# Side-chain changes in a nanobody modelled against a DUF2132 domain-containing protein

Target, a DUF2132 domain-containing protein: MHHDPLHGVKLAEILTLLEKTLGWKTMGETLNINCFINHPRLKSSLTFLRKTPWARTKVEILYLKTFHAHHPATKKLVRNLIEQKKNNTPQKAPEADTFNWPNLKNK

Starting nanobody (VHH): QVQLVESGGGLVQVGGSLRLSCVVSGSGSVLLELGWYRQAPGKRREMVADISILGVAKYAGSVKGRFTISRDNAKKTSYLQMNNVKPEDTGVYYCRLDTLDDYWGQGTQVTVSS

The site was mostly helical. In the starting model, the binder's CDR1 lay against target Thr26, Thr30, Leu62 and Lys65, and also reached the loop residue His70. CDR2 covered target Thr66, Phe67 and His70, while CDR3 met target Thr30, Leu31, Ile61 and Lys65.

All structures and effects were computed, and none was measured by experiment. Residues are numbered sequentially along each chain, not by an antibody scheme. Every change was made in the binder, and each variant was compared with the parent sequence, meaning the best design up to that point.

Trial 1. L100M replaced a CDR3 leucine that rested against target Thr30, Leu31 and Ile61. With this change, predicted binding came out stronger than for the parent sequence. Met100 kept target Leu31 and Ile61, gave up Thr30 and reached Lys58 and Leu62. Its longer, unbranched side chain probably followed this largely nonpolar surface more closely. L100M was carried forward.

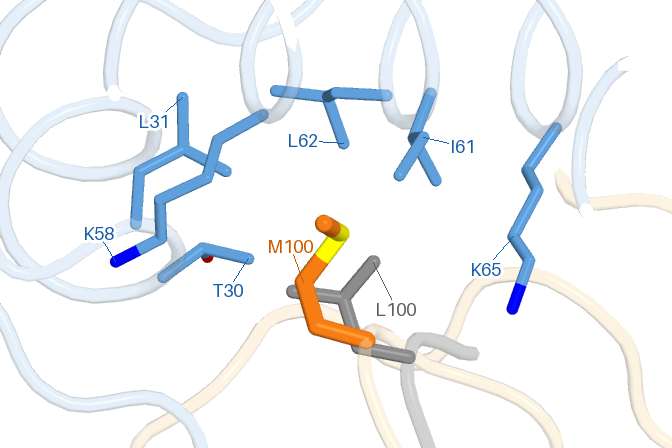
L100M is shown with the old side chain in gray, the new one in orange and target residues, including Leu31, Lys58, Ile61 and Leu62, in blue. Only one of the repeated predictions is pictured each time, with dashes for its possible hydrogen bonds; some don't hold up in repeat predictions, and the text doesn't count them.

Trial 2. L54M, A57L and D102S were combined. Binder Leu54 had touched target Phe67, Ala57 had grazed His70, and Asp102 had no lasting contact. With these installed, the nanobody was predicted to be a far inferior binder. Met54 lay against target Thr21 and Thr66, while the other two gained nothing. The binder shifted, losing its hydrogen bonds from Val30 to target Thr30 and from Glu33 to target His70, along with the Leu32 contact to target Lys65. That displacement may explain the loss, but no single change could be blamed.

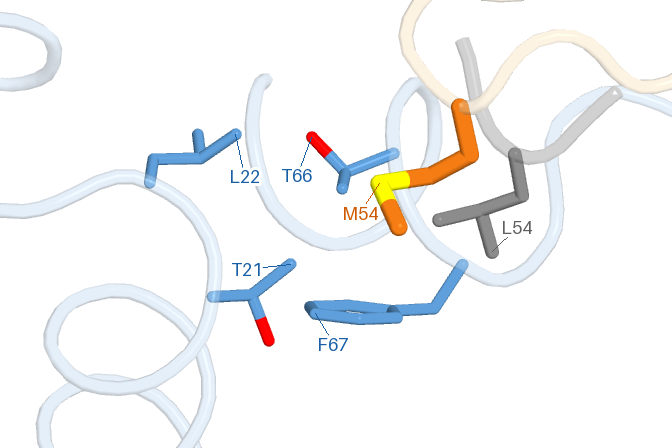
L54M is shown with target Thr21, Leu22, Thr66 and Phe67.

Trial 3. V30I, E33I and V56T were made together. Binder Val30 had contacted target Thr26 and Thr30, with a backbone hydrogen bond to the latter. Glu33 had hydrogen-bonded to target His70, which Val56 also touched. The changes were expected to raise affinity. Ile30 contacted target Leu22 and Thr30, Ile33 lay against Lys65 and Ala69, and Thr56 stayed on His70. Added nonpolar contact plausibly outweighed the two lost hydrogen bonds and a lost contact between binder Ser29 and target Thr30. All three changes were kept, their separate contributions unknown.

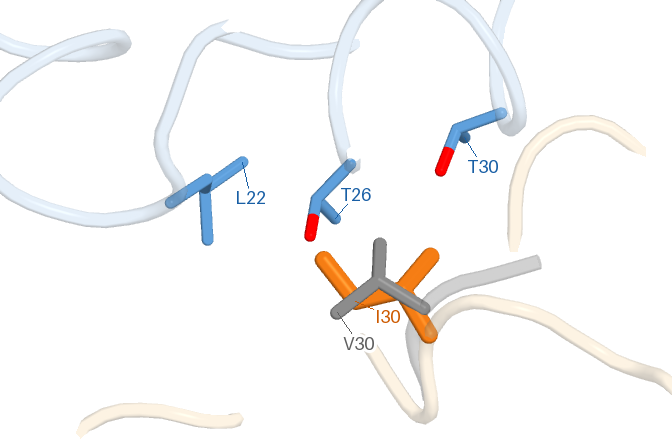
V30I is shown with target Leu22, Thr26 and Thr30.

Trial 4. I33D and D50H altered the binder isoleucine lying on target Lys65 and Ala69 and the aspartate hydrogen-bonded to target His70. According to the prediction, this variant bound far worse than the parent sequence. It could not be placed reliably on the target, so new contacts were unknown. Putting a charge in place of a nonpolar contact and replacing the partner of His70 were both possible causes.

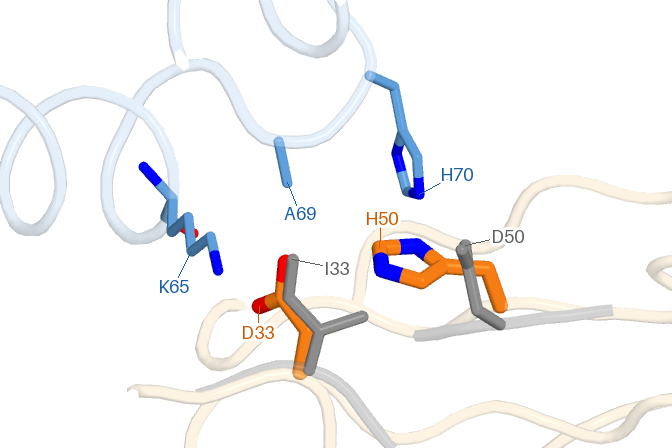
I33D and D50H are overlaid on the parent pose beside target Lys65, Ala69 and His70.

Trial 5. I33Y alone replaced the same isoleucine, which contacted target Lys65 and Ala69. Modelled binding came out much weaker than for the parent sequence. Tyr33 retained Ala69 but lost Lys65, suggesting that a large, rigid ring fitted poorly where the compact isoleucine had lain along the lysine's hydrocarbon stem.

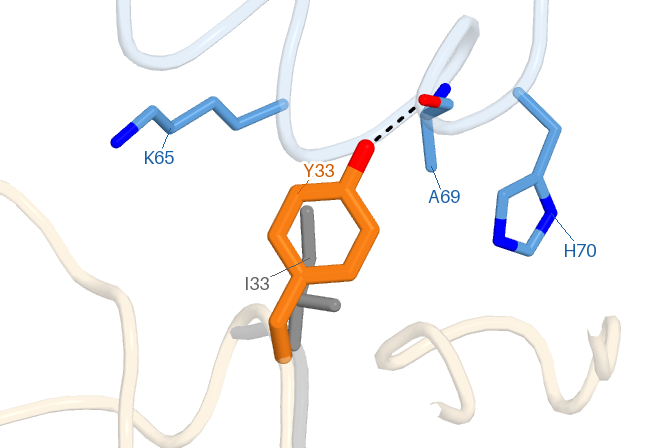
I33Y is shown with target Lys65, Ala69 and His70.

Trial 6. S29T, L32I and M100L were combined. Binder Ser29 had no stable contact, Leu32 touched target Leu62 and Lys65, and Met100 touched target Leu31, Lys58, Ile61 and Leu62. The resulting nanobody was computed to be an inferior binder. Thr29 remained unengaged, Ile32 added target Leu22, and Leu100 lost target Leu62. The return to leucine was a likely contributor, given trial 1, although the other changes may have shared the cost.

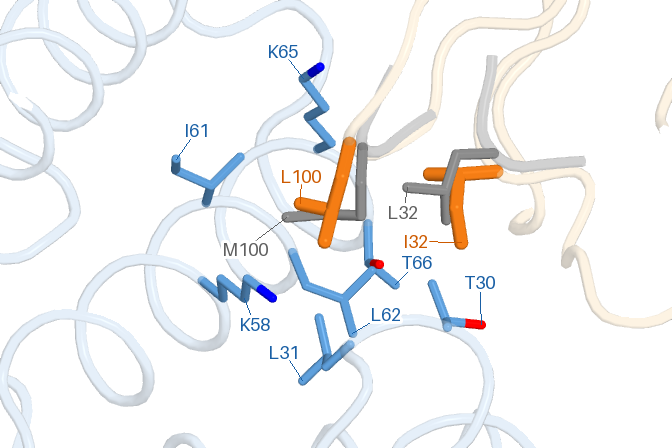
M100L and L32I are shown with target residues including Leu31, Ile61, Leu62 and Lys65.

Trial 7. K58G and T99V changed binder Lys58, which leaned on target His70, and Thr99, whose backbone hydrogen-bonded to target Lys65. The pair was expected to raise affinity. Gly58 formed a backbone hydrogen bond to His70, and Val99 preserved the bond to Lys65. Binder Leu32 gained target Thr66, while Met100 lost target Leu62. Removing a positive charge near a lysine-bearing helix may have helped, as may the less polar valine, but the two were not separated. Both entered the parent sequence.

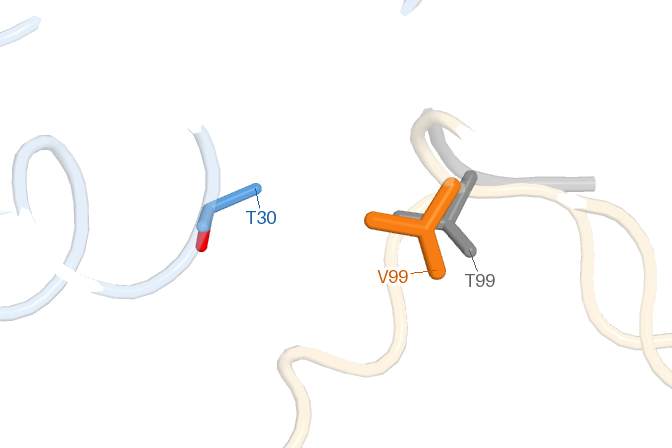
T99V is shown with target Thr30.

Trial 8. L32I, D50G and D98Y were made together. Binder Leu32 had contacted target Leu62, Lys65 and Thr66, Asp50 had bonded to His70, and Asp98 had formed a salt bridge with Lys65. The variant was predicted to bind far worse than the parent sequence. In a shifted pose, Ile32 exchanged target Thr66 for Leu22, Gly50 only brushed target Trp101, and Tyr98 touched target Lys65 and Phe99. Binder Val99 gained target Thr30, but the salt bridge and both hydrogen bonds to His70 disappeared. The new packing apparently could not replace these polar links.

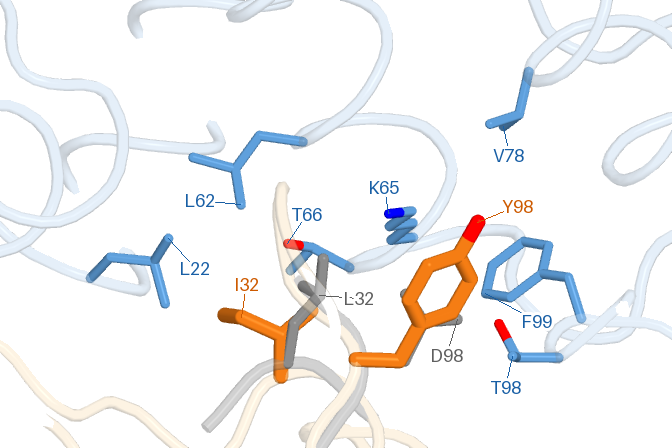
L32I and D98Y are shown with the parent overlaid on the new pose, near target residues including Leu22, Leu62, Lys65 and Phe99.

Trial 9. L32S, D50N and G58A altered the binder leucine on target Leu62, Lys65 and Thr66 and both residues hydrogen-bonded to target His70. Predicted binding came out much weaker. The pose moved, with Ser32 scarcely reaching Lys65, Asn50 scarcely reaching His70, and Ala58 resting against His70 without the bond. Binder Ile30 also lost target Leu22. Serine was probably too small and polar to stand in for leucine, and the neutral amide may have been a poorer partner for histidine.

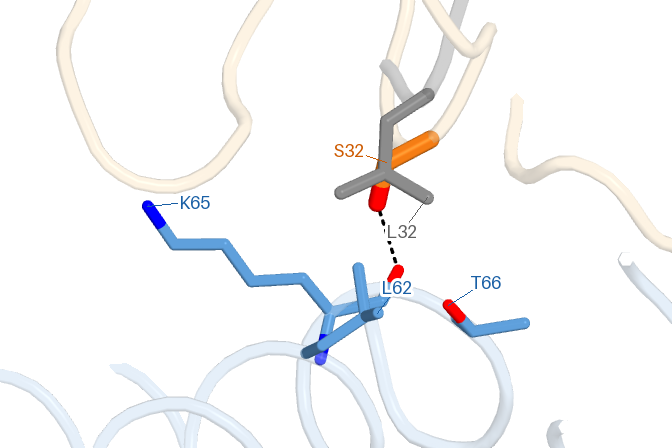
L32S is shown with target Leu62, Lys65 and Thr66.

Trial 10. D50P alone replaced the aspartate hydrogen-bonded to target His70. With it installed, the nanobody was modelled as an inferior binder. The pose shifted, and Pro50 met target Trp101. Binder Met47 reached target Pro102, and binder Arg96 contacted target Phe99 and bonded to the backbone of target Thr98. Neither position 50 nor Gly58 still bonded to His70, suggesting that Asp50 had helped hold the binder in place and that the new contacts were inadequate compensation.

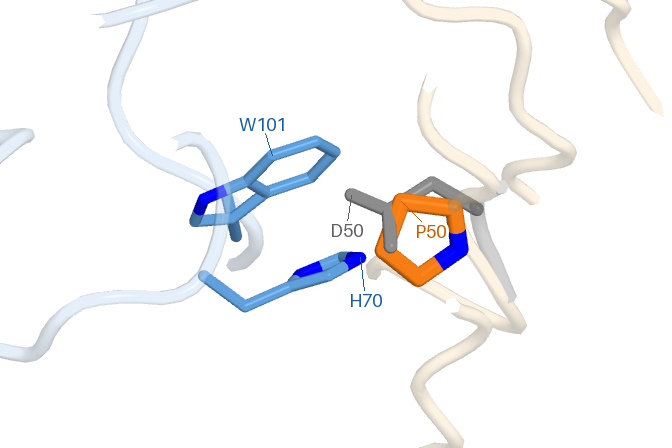
D50P is shown with target His70 and Trp101, with the parent overlaid on the new pose.

Trial 11. L54F and D98E changed the binder leucine on target Phe67 and the aspartate paired with target Lys65. They were expected to leave affinity about the same. Phe54 spread across target Thr21, Thr66 and Phe67, and Glu98 kept the salt bridge. Binder Ile30 lost target Thr30, however, and Thr56 lost His70, so gains and losses may have cancelled. The parent sequence was retained.

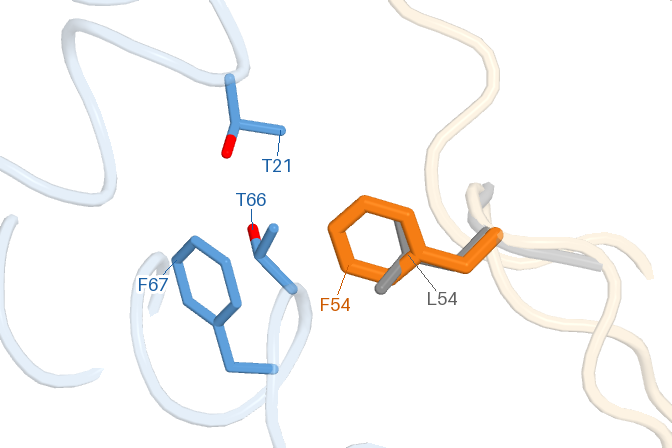
L54F is shown with target Thr21, Thr66 and Phe67, with the parent overlaid on the new pose.

Trial 12. L32A, S52T and A57V were combined. Binder Leu32 had covered target Leu62, Lys65 and Thr66, whereas Ser52 had only skimmed Lys65, Ala69 and His70, and Ala57 only His70. According to the prediction, the variant bound far worse. Ala32 made no persistent contact, and Thr52 and Val57 stayed marginal. The binder moved, with Leu54 gaining target Thr66 and Ile30 losing target Leu22 and Thr30. Removing the leucine's nonpolar bulk was the most evident explanation, though it was not tested alone.

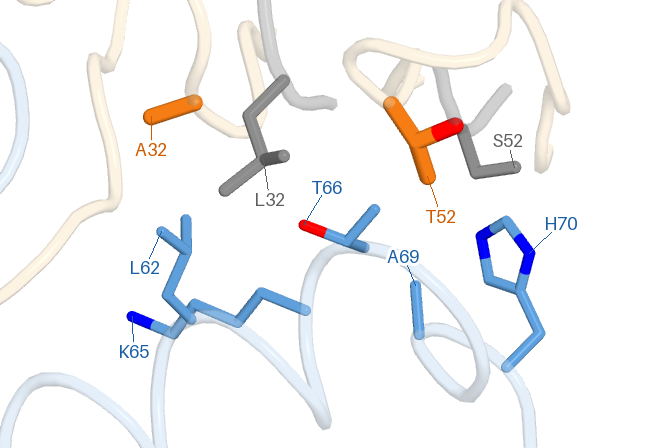
L32A and S52T are shown with target Leu62, Lys65, Thr66, Ala69 and His70.

Trial 13. L32H, L54N and M100F replaced a nonpolar contact in each CDR: Leu32 on target Leu62, Lys65 and Thr66, Leu54 on Phe67, and Met100 on Leu31, Lys58 and Ile61. Computed binding came out much weaker, and no dependable binding position was found. Two more polar side chains and a bulky ring may each have disturbed the fit, but there were no contacts to tell them apart.

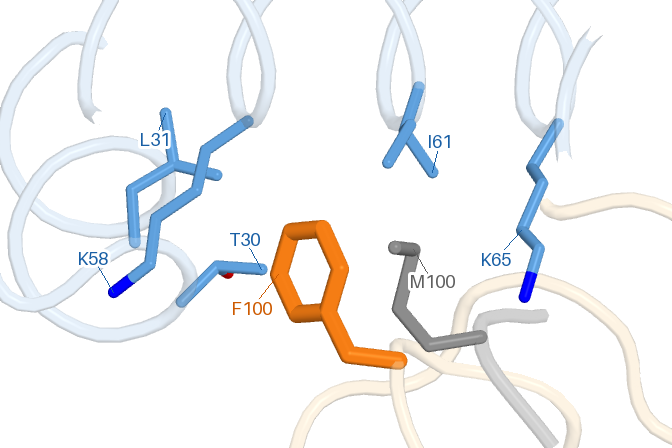
M100F is shown with target Thr30, Leu31, Lys58, Ile61 and Lys65.

Trial 14. S52N, A57G and M100L changed two CDR2 residues in slight contact near target His70 and the methionine on target Leu31, Lys58 and Ile61. The nanobody was predicted to be a far inferior binder. Asn52 gained a hydrogen bond to the backbone of target Thr66, Gly57 stayed peripheral, and Leu100 kept all three partners. These contacts did not explain the large loss.

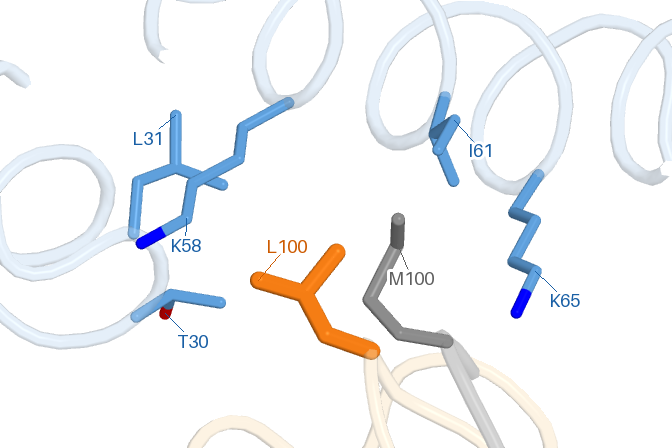
M100L is shown with target Thr30, Leu31, Lys58, Ile61 and Lys65.

Trial 15. G58A added a methyl group to the binder residue whose backbone bonded to target His70. The change was expected to leave affinity essentially intact. Ala58 traded the bond for packing against His70, so the bond appeared dispensable, and the loss in trial 9 more likely arose from L32S, D50N or both. Gly58 remained in the parent sequence.

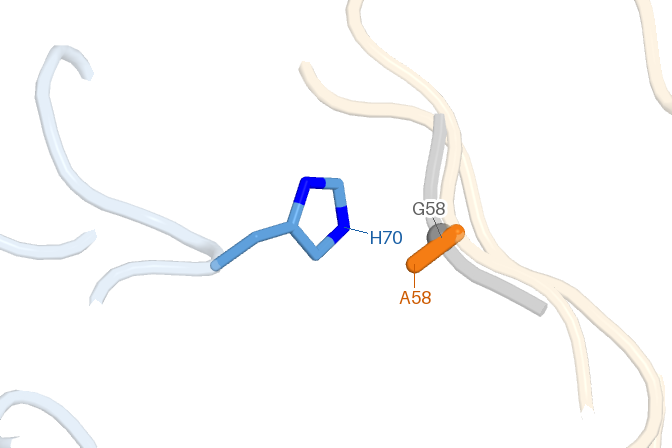
G58A is shown with target His70.

Trial 16. I33A and D50H replaced the binder isoleucine on target Lys65 and the aspartate bonded to target His70. The variant was predicted to bind far worse than the parent sequence. His50 still hydrogen-bonded to His70, but Ala33 had no lasting contact. As the pose shifted, binder Ile30 lost target Thr30, and Leu32 lost target Leu62 and Lys65. A bond to His70 was thus apparently insufficient once CDR1 packing had loosened, whichever change caused that.

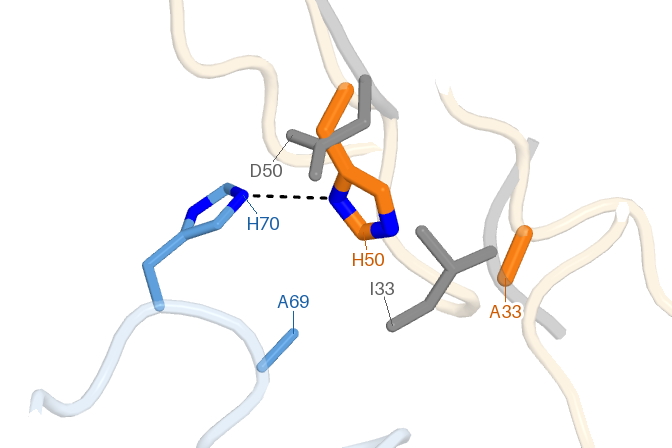
D50H and I33A are shown with target Ala69 and His70, with the parent overlaid on the new pose.

Trial 17. G58Y placed an aromatic side chain on the binder residue whose backbone bonded to target His70. Modelled binding came out about equal to that of the parent sequence. Tyr58 lay against His70 in place of the bond, and binder Ile30 lost target Leu22. Since glycine, alanine and tyrosine performed alike, this position probably had room to spare. The change was not adopted.

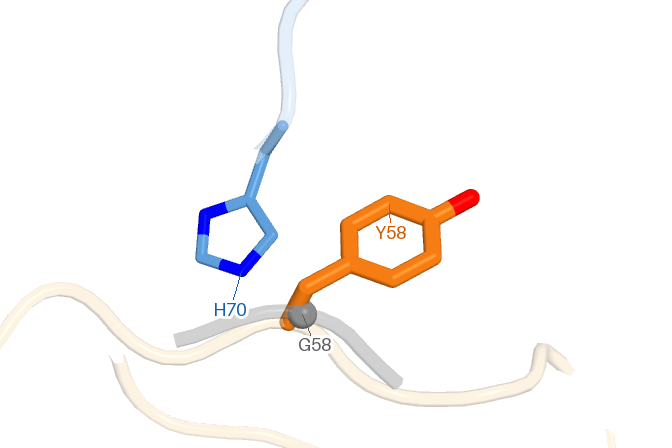
G58Y is shown with target His70.

The best design overall was that of trial 7, carrying V30I, E33I, V56T, K58G, T99V and L100M. Its interface was modelled with confidence, and it was predicted to bind far better than the starting nanobody.

Final sequence: QVQLVESGGGLVQVGGSLRLSCVVSGSGSILLILGWYRQAPGKRREMVADISILGTAGYAGSVKGRFTISRDNAKKTSYLQMNNVKPEDTGVYYCRLDVMDDYWGQGTQVTVSS

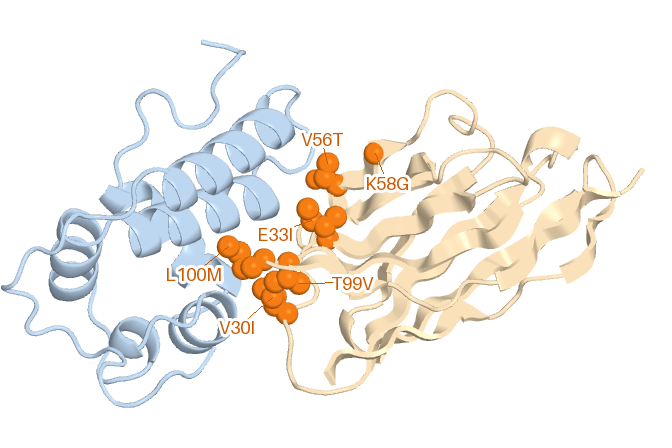
The final complex is shown with the target in pale blue, the binder in pale orange and the side chains that differ from the start as orange spheres.

For this target, the predictions favored aliphatic packing across the helices. Binder Ile30 covered target Leu22, Thr26 and Thr30, Leu32 covered Leu62, Lys65 and Thr66, Ile33 lay along Lys65, and Leu54 met Phe67. At position 100, facing target Leu31, Lys58 and Ile61, methionine was preferred to leucine. Two polar anchors accompanied this packing. Binder Asp50 bonded to target His70, while target Lys65 was held by the Val99 backbone and an acidic side chain at binder position 98. Positions 56 and 58 also contacted His70. Position 58 accepted small or aromatic neutral residues, and Phe54 with Glu98 was tolerated as a pair.

The predictions argued against tyrosine at binder position 33 and proline at 50, each tested alone. They also disfavored small or polar replacements for Leu32 and Ile33, other replacements for Asp50 and loss of the charge at 98, although that evidence came from combined changes. Every variant that shifted the pose was predicted to bind worse, even when it gained contacts elsewhere.